# Reading an Antibody Interface on a DUF2019 Protein, Change by Change

The binder covers a patch of its target where helices meet loops: greasy side chains lie at its center and on one flank, with charged and small polar residues around them. The target is a DUF2019 domain-containing protein from Bacillota, and the binder is an antibody Fv. Every structure and binding effect here is computed, plausible perhaps, but not measured.

Target sequence: MKNEIDKFVNACIEKGRFEELGDSKSGNKCYKIIRSVYEQLRDSGRLNELTTLLEHENPYVRLWASSYALQIVPKQAEETLEKLSAIKSVMAGFSAKITLQEWKKGNLKF

Starting binder, heavy then light chain: VH: EVQLQQSGAELVKPGASVKLSCTASGFTFTEYAIHWVKQRPEKGLEWIGRIIPDTGSTKYDPKFQDKATITADTSSNTAYLQLSSLTSEDTAVYYCAGNRWSTMDYWGQGTTLTVSS VL: DIQMTQSPASLSASVGETVTITCRASGNIYGFLAWYQQKQGKSPQLLVYNADYLADGVPSRFSGSGSGTQYSLKINSLQPEDFGSYYCQHSSGDRRTFGGGTKLEIK

Computed backbone of the complex, before any changes:
């Protein structure tokens, strides 16, 4: 559904913006939207729709989509996270590095 | 060019209040957080707090929570620092600074506040 | 709340020397540390962000390093324009905590 994907994309972009600005309250509101869309897709068997976002132009969209996609397309999602982790100028790169580390340890929870 | 212009020096009496301003130009004001920083020679830089003009959200260092009030007017691209119940300990240079990333990339020129009886 | 302890408080050095300033956080800050330079009578300027990235226009003789709770700023081959005050800052989350500063003076 394009409407849910658009909502996910917008929330990812805003989550990243508020993290960079240092507004955790606004960031948490964005996270709830991201999580809600993920749960809708998960519960309706539509998680594969997140794979359309693995090459999105915005690094925070790639971060969240690849993080959730690890459970369905681990090799492809890992490649996206590895490329993201090389980006040092935004917090998404650091977040990708940590996400990949926790995934490889078996600690990541969806 | 990105620029933060601060209001002029203030000389005020103890017990009064003062409102300092910081006007942004050369960028979209709502894309930034605006911070206020106090500097006394013996204390270095002290972070007072910040406002996110887009949402009106504020955060303060606990030391300043009962002293400082930070506001913003998006129509004039101006952030304000109000300091209440002034004492000699409030004598300092006050800076505003803006960030869109996690760091304070742009700084105003500073405003000198002198609290003298 | 994260406290930043910066050392030394003051440092005397000659042009051409190499100096190191350190900053310790009271808890893990995950590399979100910035360094600022302030010359006398001027506003602070960003030197380093995210522990080891140079801000635009900053000479390569400056370098940052560190992780976890321990961070350093190194200045190789000091130049006359490098004397002034240096501050570290925890650069993420909702608050921005400065270290106490280091005054770098000419010997």
């Amino acid at each position: 559904m394009k409407n849910e994907i658009d909502k996910f994309v917008n929330a990812c972009i805003e989550k990243g913006r508020f993290e960079e600005l240092g507004d955790s309250k606004s960031g948490n509101k964005c996270y709830k939207i991201i999580r809600s869309v993920y749960e809708q897709l998960r519960d309706s068997g539509r998680l594969n729709e997140l794979t359309t976002l693995l090459e999105h132009e915005n690094p925070y969209v790639r971060l969240w989509a690849s993080s959730y996609a690890l459970q369905i397309v681990p090799k492809q999602a890992e490649e996206t996270l590895e490329k993201l982790s090389a980006i040092k100028s935004v917090m998404a790169g650091f977040s990708a590095k940590i996400t990949l580390q926790e995934w490889k340890k078996g600690n990541l929870k969806f | 060019e990105v620029q933060l212009q601060q209001s002029g020096a203030e000389l005020v009496k103890p017990g009064a209040s003062v409102k300092l301003s910081c006007t942004a130009s050369g960028f979209t004001f709502t894309e930034y957080a605006i911070h206020w920083v106090k500097q006394r020679p013996e204390k270095g830089l002290e972070w007072i707090g910040r406002i996110i003009p887009d949402t009106g959200s504020t955060k303060y260092d606990p030391k300043f929570q009962d002293k400082a009030t930070i506001t913003a007017d998006t129509s004039s691209n101006t952030a304000y620092l109000q300091l209440s119940s002034l004492t000699s300990e409030d004598t300092a240079v006050y800076y505003c600074a803006g960030n869109r990333w996690s760091t304070m990339d742009y700084w105003g020129q500073g405003t000198t506040l002198t609290v003298s009886s | 709340d994260i406290q930043m302890t910066q050392s030394p408080a003051s440092l005397s050095a000659s042009v051409g020397e190499t100096v190191t300033i350190t900053c310790r956080a009271s808890g893990n800050i995950y590399g979100f540390l910035a360094w600022y330079q302030q010359k006398q009578g001027k506003s602070p300027q960003l030197l380093v962000y995210n522990a080891d990235y140079l801000a635009d226009g900053v000479p390569s003789r400056f370098s940052g390093s560190g992780s976890g709770t321990q961070y350093s700023l190194k200045i190789n081959s000091l130049q006359p324009e490098d004397f002034g005050s240096y501050y570290c800052q925890h650069s993420s989350g909702d608050r921005r905590t400065f270290g106490g500063g280091t005054k770098l003076e000419i010997k």

Binder residues carry the prefix H: or L: and are numbered sequentially along each chain; target residues have no prefix. In the starting model, H:I52 packs against L21 and D23, H:T55 against F18, and H:D54 forms a salt bridge with R17. The side chain of H:R50 hydrogen-bonds to the backbone of G22, while H:S102 and E20 pair backbone to backbone. On the light chain, L:Y30 and L:F32 pack on F94, L:F32 also on M91, L:Y53 on K88, and L:D94 holds S24. This design is the first incumbent.

## 1. L:D94

Q: Rate L:D94T, a change in CDR-L3, as a modification to the binder's binding.

A: Harmful, most likely: predicted binding is far worse, and the incumbent stays. L:D94 hydrogen-bonds to S24, including its backbone, and packs against it. With threonine, the model finds no trustworthy placement. Threonine lacks the acidic group, which may be what S24 needs.

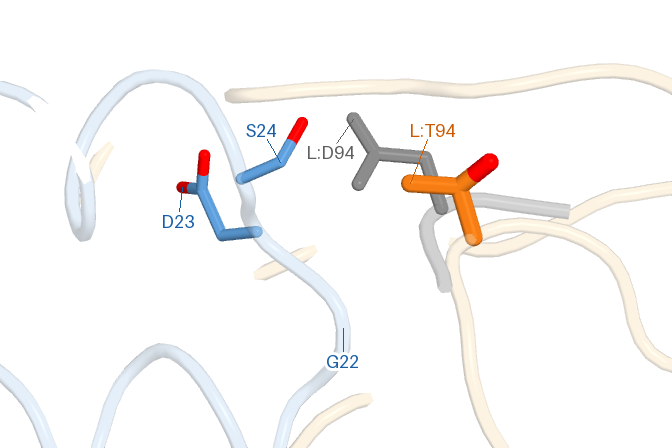
Close-up of L:D94T with target residues G22, D23 and S24; the old side chain is gray, the new one orange and the target blue. Dashes in these pictures mark polar contacts in a single prediction; a bond that most other predictions lack is treated as absent in the text.

## 2. L:G93

Q: Is L:G93R, also in CDR-L3, expected to be affinity-enhancing or affinity-reducing?

A: Expected to be reducing, by a large margin; the incumbent stays. L:G93 only grazes G22, so little contact is at stake. The arginine version has no reliable pose, so the contacts cannot explain the loss. A long, charged side chain may simply be hard to fit here.

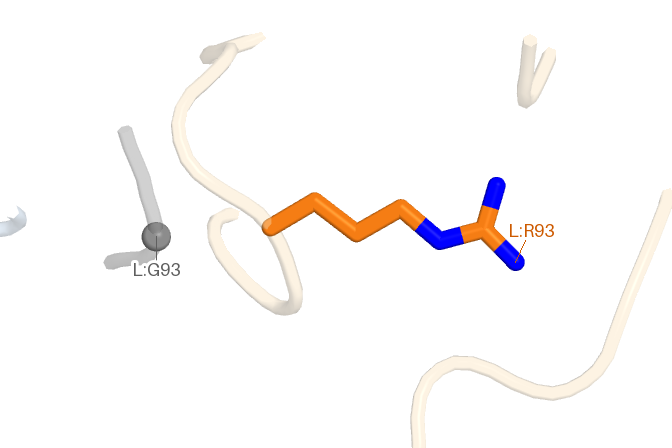
Close-up of L:G93R, with no target residue close enough to be drawn.

## 3. Four changes in both chains

Q: Would H:E31G and H:Y32W in CDR-H1, H:T55N in CDR-H2 and L:Y53F in CDR-L2 together strengthen how the binder grips the target?

A: No, the grip is predicted to be plainly weaker, and the incumbent stays. H:E31 and H:Y32 touch L21 only lightly, whereas H:T55 packs on F18 and L:Y53 on K88. The changed binder has no dependable pose, and the four effects cannot be separated. Asparagine, more polar than threonine, may suit greasy F18 poorly.

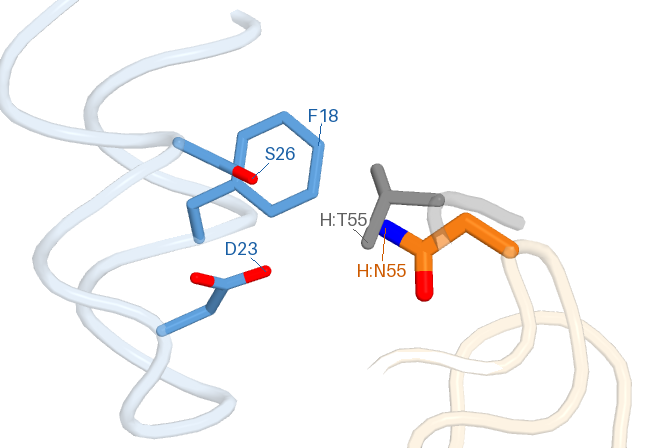
Close-up of H:T55N with target residues F18, D23 and S26.

## 4. L:D94 again

Q: Rate L:D94G as a modification to the binder's binding.

A: Harmful, most likely, with a large predicted loss; the incumbent stays. Glycine has no side chain with which to replace aspartate's hydrogen bonds and packing at S24, which probably accounts for much of the damage. The model again gives no placement worth reading.

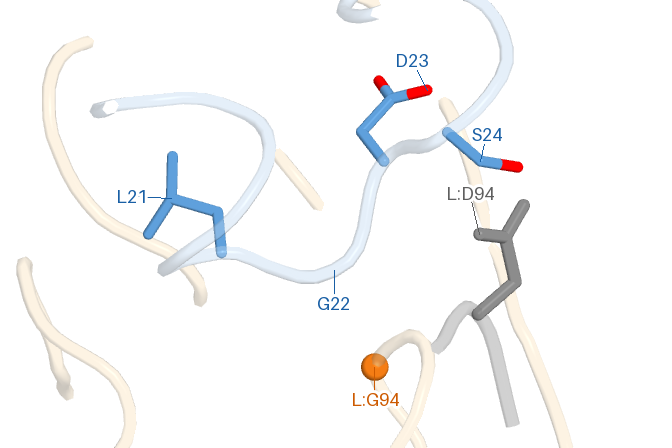
Close-up of L:D94G with target residues L21, G22, D23 and S24.

## 5. H:I52

Q: Is H:I52K, in CDR-H2, expected to be affinity-enhancing or affinity-reducing?

A: Expected to be strongly reducing; the incumbent stays. H:I52 packs on L21 and D23. Lysine could in principle attract D23, but it puts a charge where a greasy side chain met L21, a likely cost. No confident arrangement emerges to show where the lysine goes.

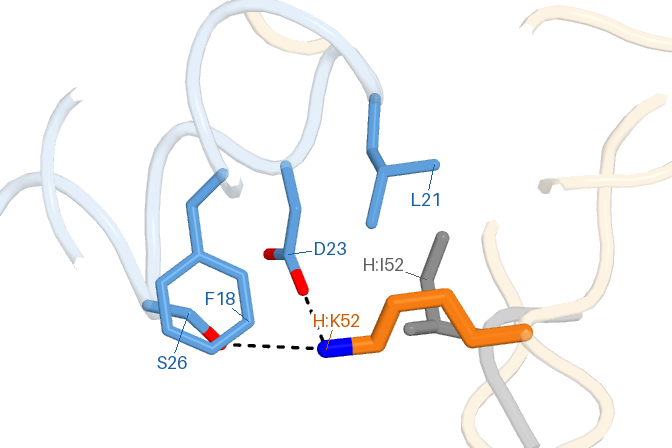
Close-up of H:I52K with target residues F18, L21, D23 and S26.

## 6. Four changes across both CDR3 loops

Q: Would H:N99D and H:S102F in CDR-H3, with L:D94N and L:R96G in CDR-L3, strengthen how the binder grips the target?

A: No, binding is predicted to weaken greatly, and the incumbent stays. H:S102 pairs with the backbone of E20, and L:D94 holds S24; H:N99 and L:R96 make only light contact around E20 and L21. The new pose is unreliable, and no single change can be blamed. Phenylalanine is much bulkier than serine, so crowding near E20 is one possibility.

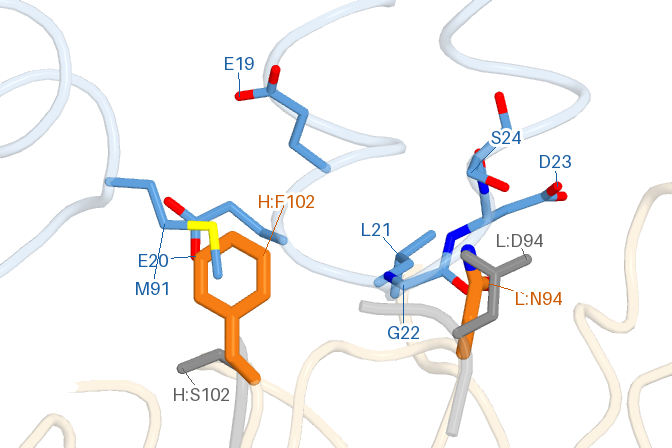
Close-up of L:D94N and H:S102F, laid onto the earlier design's pose, with target residues E19, E20, L21, G22, D23, S24 and M91.

## 7. H:A33, L:Y30 and L:R96

Q: Rate H:A33V in CDR-H1, L:Y30D in CDR-L1 and L:R96L in CDR-L3, made together, as a modification to the binder's binding.

A: Harmful, most likely, and severely so by prediction; the incumbent stays. L:Y30 packs on F94, while H:A33 lightly touches L21 and L:R96 skims E20, L21 and G22. Aspartate swaps an aromatic ring for a charge beside greasy F94, a plausible part of the loss. With three changes and no firm pose, their shares stay unknown.

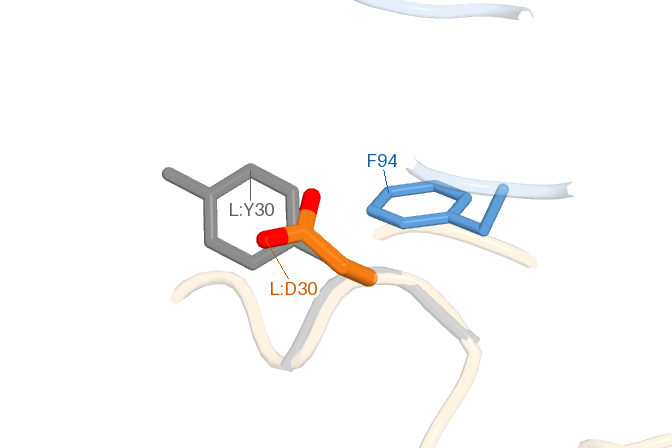
Close-up of L:Y30D, laid onto the earlier design's pose, with target residue F94.

## 8. Four changes around the CDR3 loops

Q: Are H:N99G in CDR-H3, L:F32L in CDR-L1, and L:G93N and L:D94G in CDR-L3 together expected to be affinity-enhancing or affinity-reducing?

A: Expected to be plainly reducing; the incumbent stays. This time the pose can be read, and it has shifted. L:G94 keeps only a glancing touch on G22, L:L32 still packs on F94 but not M91, and L:Y30 loses F94. H:W101 gains packing on M91 and takes over the backbone pairing with E20 from H:S102. L:N93 lightly touches G22 and S24, and H:G99 has no lasting contact. The lost hold on S24 probably matters, since L:D94G also fares badly alone.

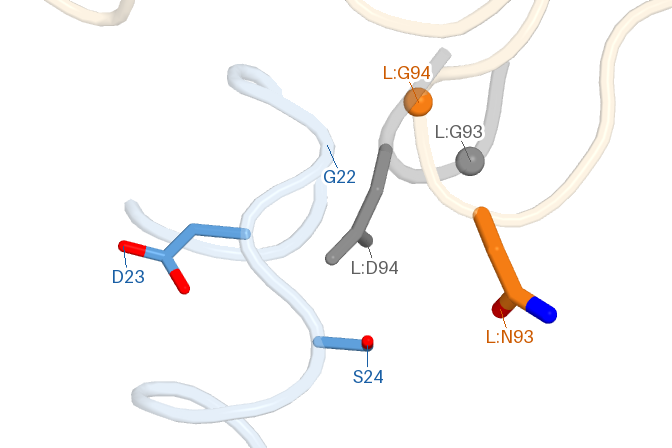
Close-up of L:D94G and L:G93N with target residues G22, D23 and S24.

## 9. L:Y53

Q: Would L:Y53K, in CDR-L2, strengthen how the binder grips the target?

A: No, it is predicted to weaken the grip greatly, and the incumbent stays. L:Y53 packs on K88. Lysine would bring a second positive charge to that spot, and repulsion is the likely problem, though no trustworthy pose shows it directly.

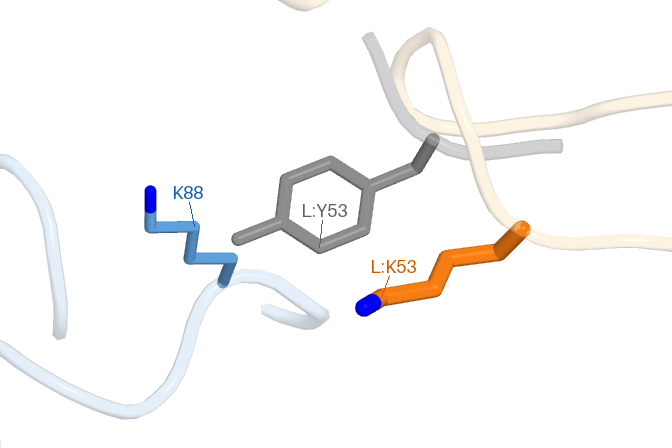
Close-up of L:Y53K with target residue K88.

## 10. H:E31, H:T55 and L:S91

Q: Rate H:E31K in CDR-H1, H:T55I in CDR-H2 and L:S91H in CDR-L3, made together, as a modification to the binder's binding.

A: Beneficial, most likely, with a large predicted gain; all three are carried into the new incumbent. H:E31 merely brushed L21. H:K31 forms a salt bridge with E14, packs on R17 and hydrogen-bonds to it through its own backbone, despite the like charge there. H:I55 keeps the packing on F18, and H:I52 now joins it. H:S57 gains a hydrogen bond to D23; H:S102 trades its backbone pairing with E20 for packing. L:H91 just reaches M91. Lysine's attraction to E14 may help, but the gain belongs to the set.

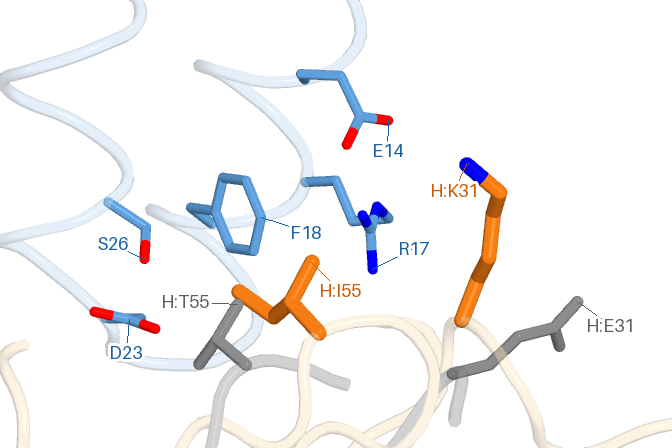
Close-up of H:T55I and H:E31K with target residues E14, R17, F18, D23 and S26.

## 11. H:W101

Q: Is H:W101T, in CDR-H3, expected to be affinity-enhancing or affinity-reducing?

A: Expected to be enhancing, by a plain margin; threonine joins the new incumbent. The contacts do not explain why. H:W101 packs on E20 and V90, while H:T101 only skims E20, L21, S89 and V90. The smaller side chain may relieve crowding, but that is a guess.

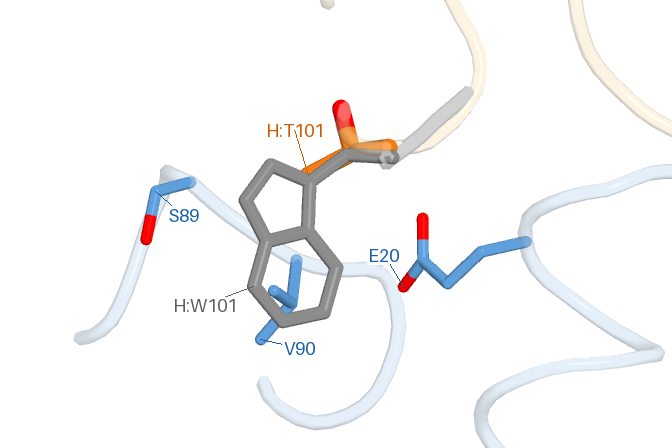
Close-up of H:W101T with target residues E20, S89 and V90.

## 12. H:D54, H:S102 and L:N50

Q: Would H:D54A in CDR-H2, H:S102D in CDR-H3 and L:N50G in CDR-L2 together strengthen how the binder grips the target?

A: No, a severe weakening is predicted, and the incumbent stays. H:D54 has a salt bridge with R17, though it also sits near like-charged E14. H:S102 packs on E20, and the side chain of L:N50 hydrogen-bonds to the backbone of K88. Alanine cannot make the salt bridge, one plausible cost among three changes. The resulting pose is too uncertain to divide the blame.

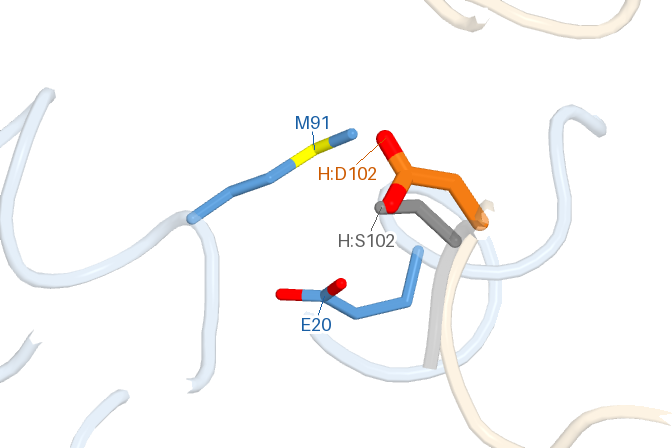
Close-up of H:S102D, laid onto the earlier design's pose, with target residues E20 and M91.

## 13. H:A33, L:S92 and L:G93

Q: Rate H:A33G in CDR-H1, with L:S92Y and L:G93L in CDR-L3, as a modification to the binder's binding.

A: Neutral, most likely: predicted binding is about the same, so the incumbent stays. H:A33 packs on L21, and glycine reduces that to a light touch. L:Y92 loses the faint contact L:S92 had with M91, and L:L93 grazes G22 just as glycine did. Meanwhile the backbone of H:S102 gains a hydrogen bond to E20, which may offset the losses.

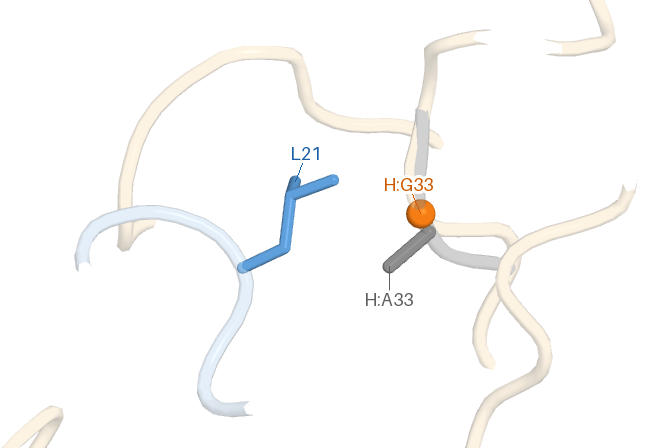
Close-up of H:A33G with target residue L21.

## 14. L:D94 on the newer incumbent

Q: Is L:D94G expected to be affinity-enhancing or affinity-reducing here?

A: Expected to be strongly reducing, as before; the incumbent stays. L:D94 packs on G22 and S24 and hydrogen-bonds to S24. Glycine leaves only a slight touch on G22. The missing side chain is the likely reason, and improvements elsewhere do not make up for it.

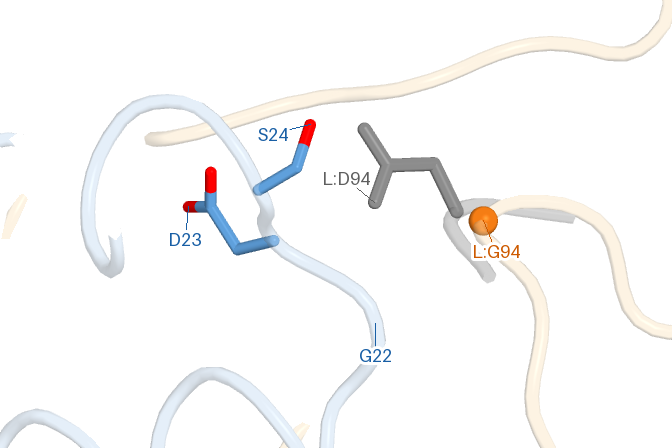
Close-up of L:D94G with target residues G22, D23 and S24.

## 15. H:T101, L:Y30 and L:G93

Q: Would H:T101V in CDR-H3, L:Y30S in CDR-L1 and L:G93S in CDR-L3 together strengthen how the binder grips the target?

A: No, the grip is predicted to be far weaker, and the incumbent stays. L:Y30 packs on F94, whereas H:T101 and L:G93 touch the target only lightly. Serine has no ring to lay against F94, which may contribute. The pose is unresolved, so valine's part cannot be judged.

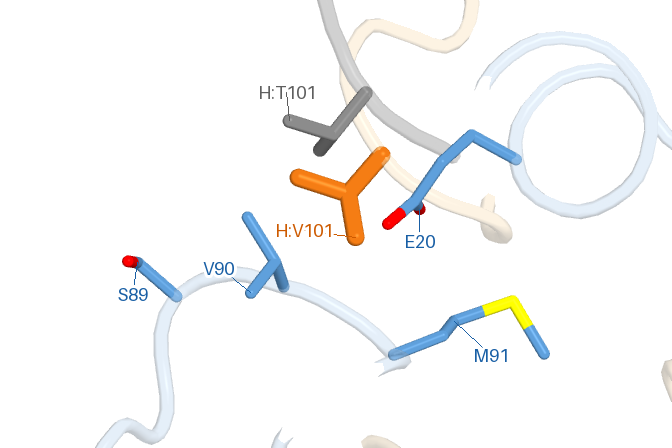
Close-up of H:T101V with target residues E20, S89, V90 and M91.

## 16. H:S102, H:T103, L:Y49 and L:R95

Q: Rate H:S102A and H:T103A in CDR-H3, L:Y49V in the light-chain framework and L:R95L in CDR-L3, made together, as a modification to the binder's binding.

A: Beneficial, most likely, by a plain predicted margin; all four enter the new incumbent. H:S102 packed on E20; H:A102 packs on M91 and hydrogen-bonds to E20 through its backbone. L:V49 still brushes S89 but no longer K88. Positions H:103 and L:95 have no lasting contact before or after. L:Y53 adds packing on S89, and L:D94 on D23. Alanine's small, greasy side chain may suit M91, but the credit is shared.

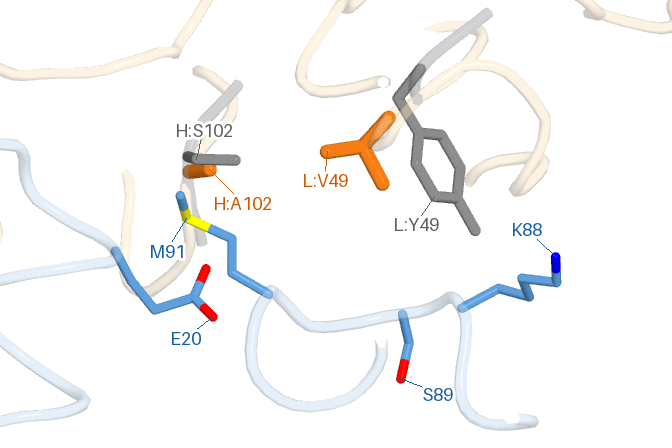
Close-up of H:S102A and L:Y49V with target residues E20, K88, S89 and M91.

## The overall best

The last incumbent is the best design overall, and its predicted binding is far better than the start's. It carries H:E31K, H:T55I, H:W101T, H:S102A, H:T103A, L:Y49V, L:S91H and L:R95L.

Final binder, heavy then light chain: VH: EVQLQQSGAELVKPGASVKLSCTASGFTFTKYAIHWVKQRPEKGLEWIGRIIPDIGSTKYDPKFQDKATITADTSSNTAYLQLSSLTSEDTAVYYCAGNRTAAMDYWGQGTTLTVSS VL: DIQMTQSPASLSASVGETVTITCRASGNIYGFLAWYQQKQGKSPQLLVVNADYLADGVPSRFSGSGSGTQYSLKINSLQPEDFGSYYCQHHSGDLRTFGGGTKLEIK

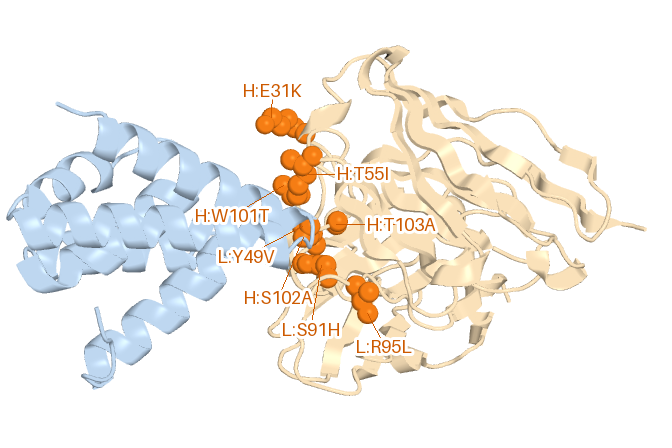
The whole final complex, with the target pale blue, the binder pale orange, and the side chains that differ from the start shown as orange spheres.

## What this target wants from a binder

The predictions most clearly favor aspartate at L:94, facing S24: threonine and glycine each fail there alone, glycine on two different incumbents. They also favor a greasy side chain at H:52, against F18 and L21, and tyrosine at L:53, beside K88. Lysine fails alone at either place.

Other preferences rest on grouped changes and are less sure. Isoleucine at H:55 suits F18, and lysine at H:31 suits the E14 and R17 edge, although its salt bridge with E14 is absent from the final model. Acidic H:D54 pairs with R17, aromatic L:Y30 and L:F32 cover F94, and small H:A102 sits by M91 and E20. At H:101, threonine is favored over tryptophan for reasons the contacts leave open.

What to avoid is a positive charge next to K88 or against L21, an arginine at L:93, and any trade that gives up the hold on S24.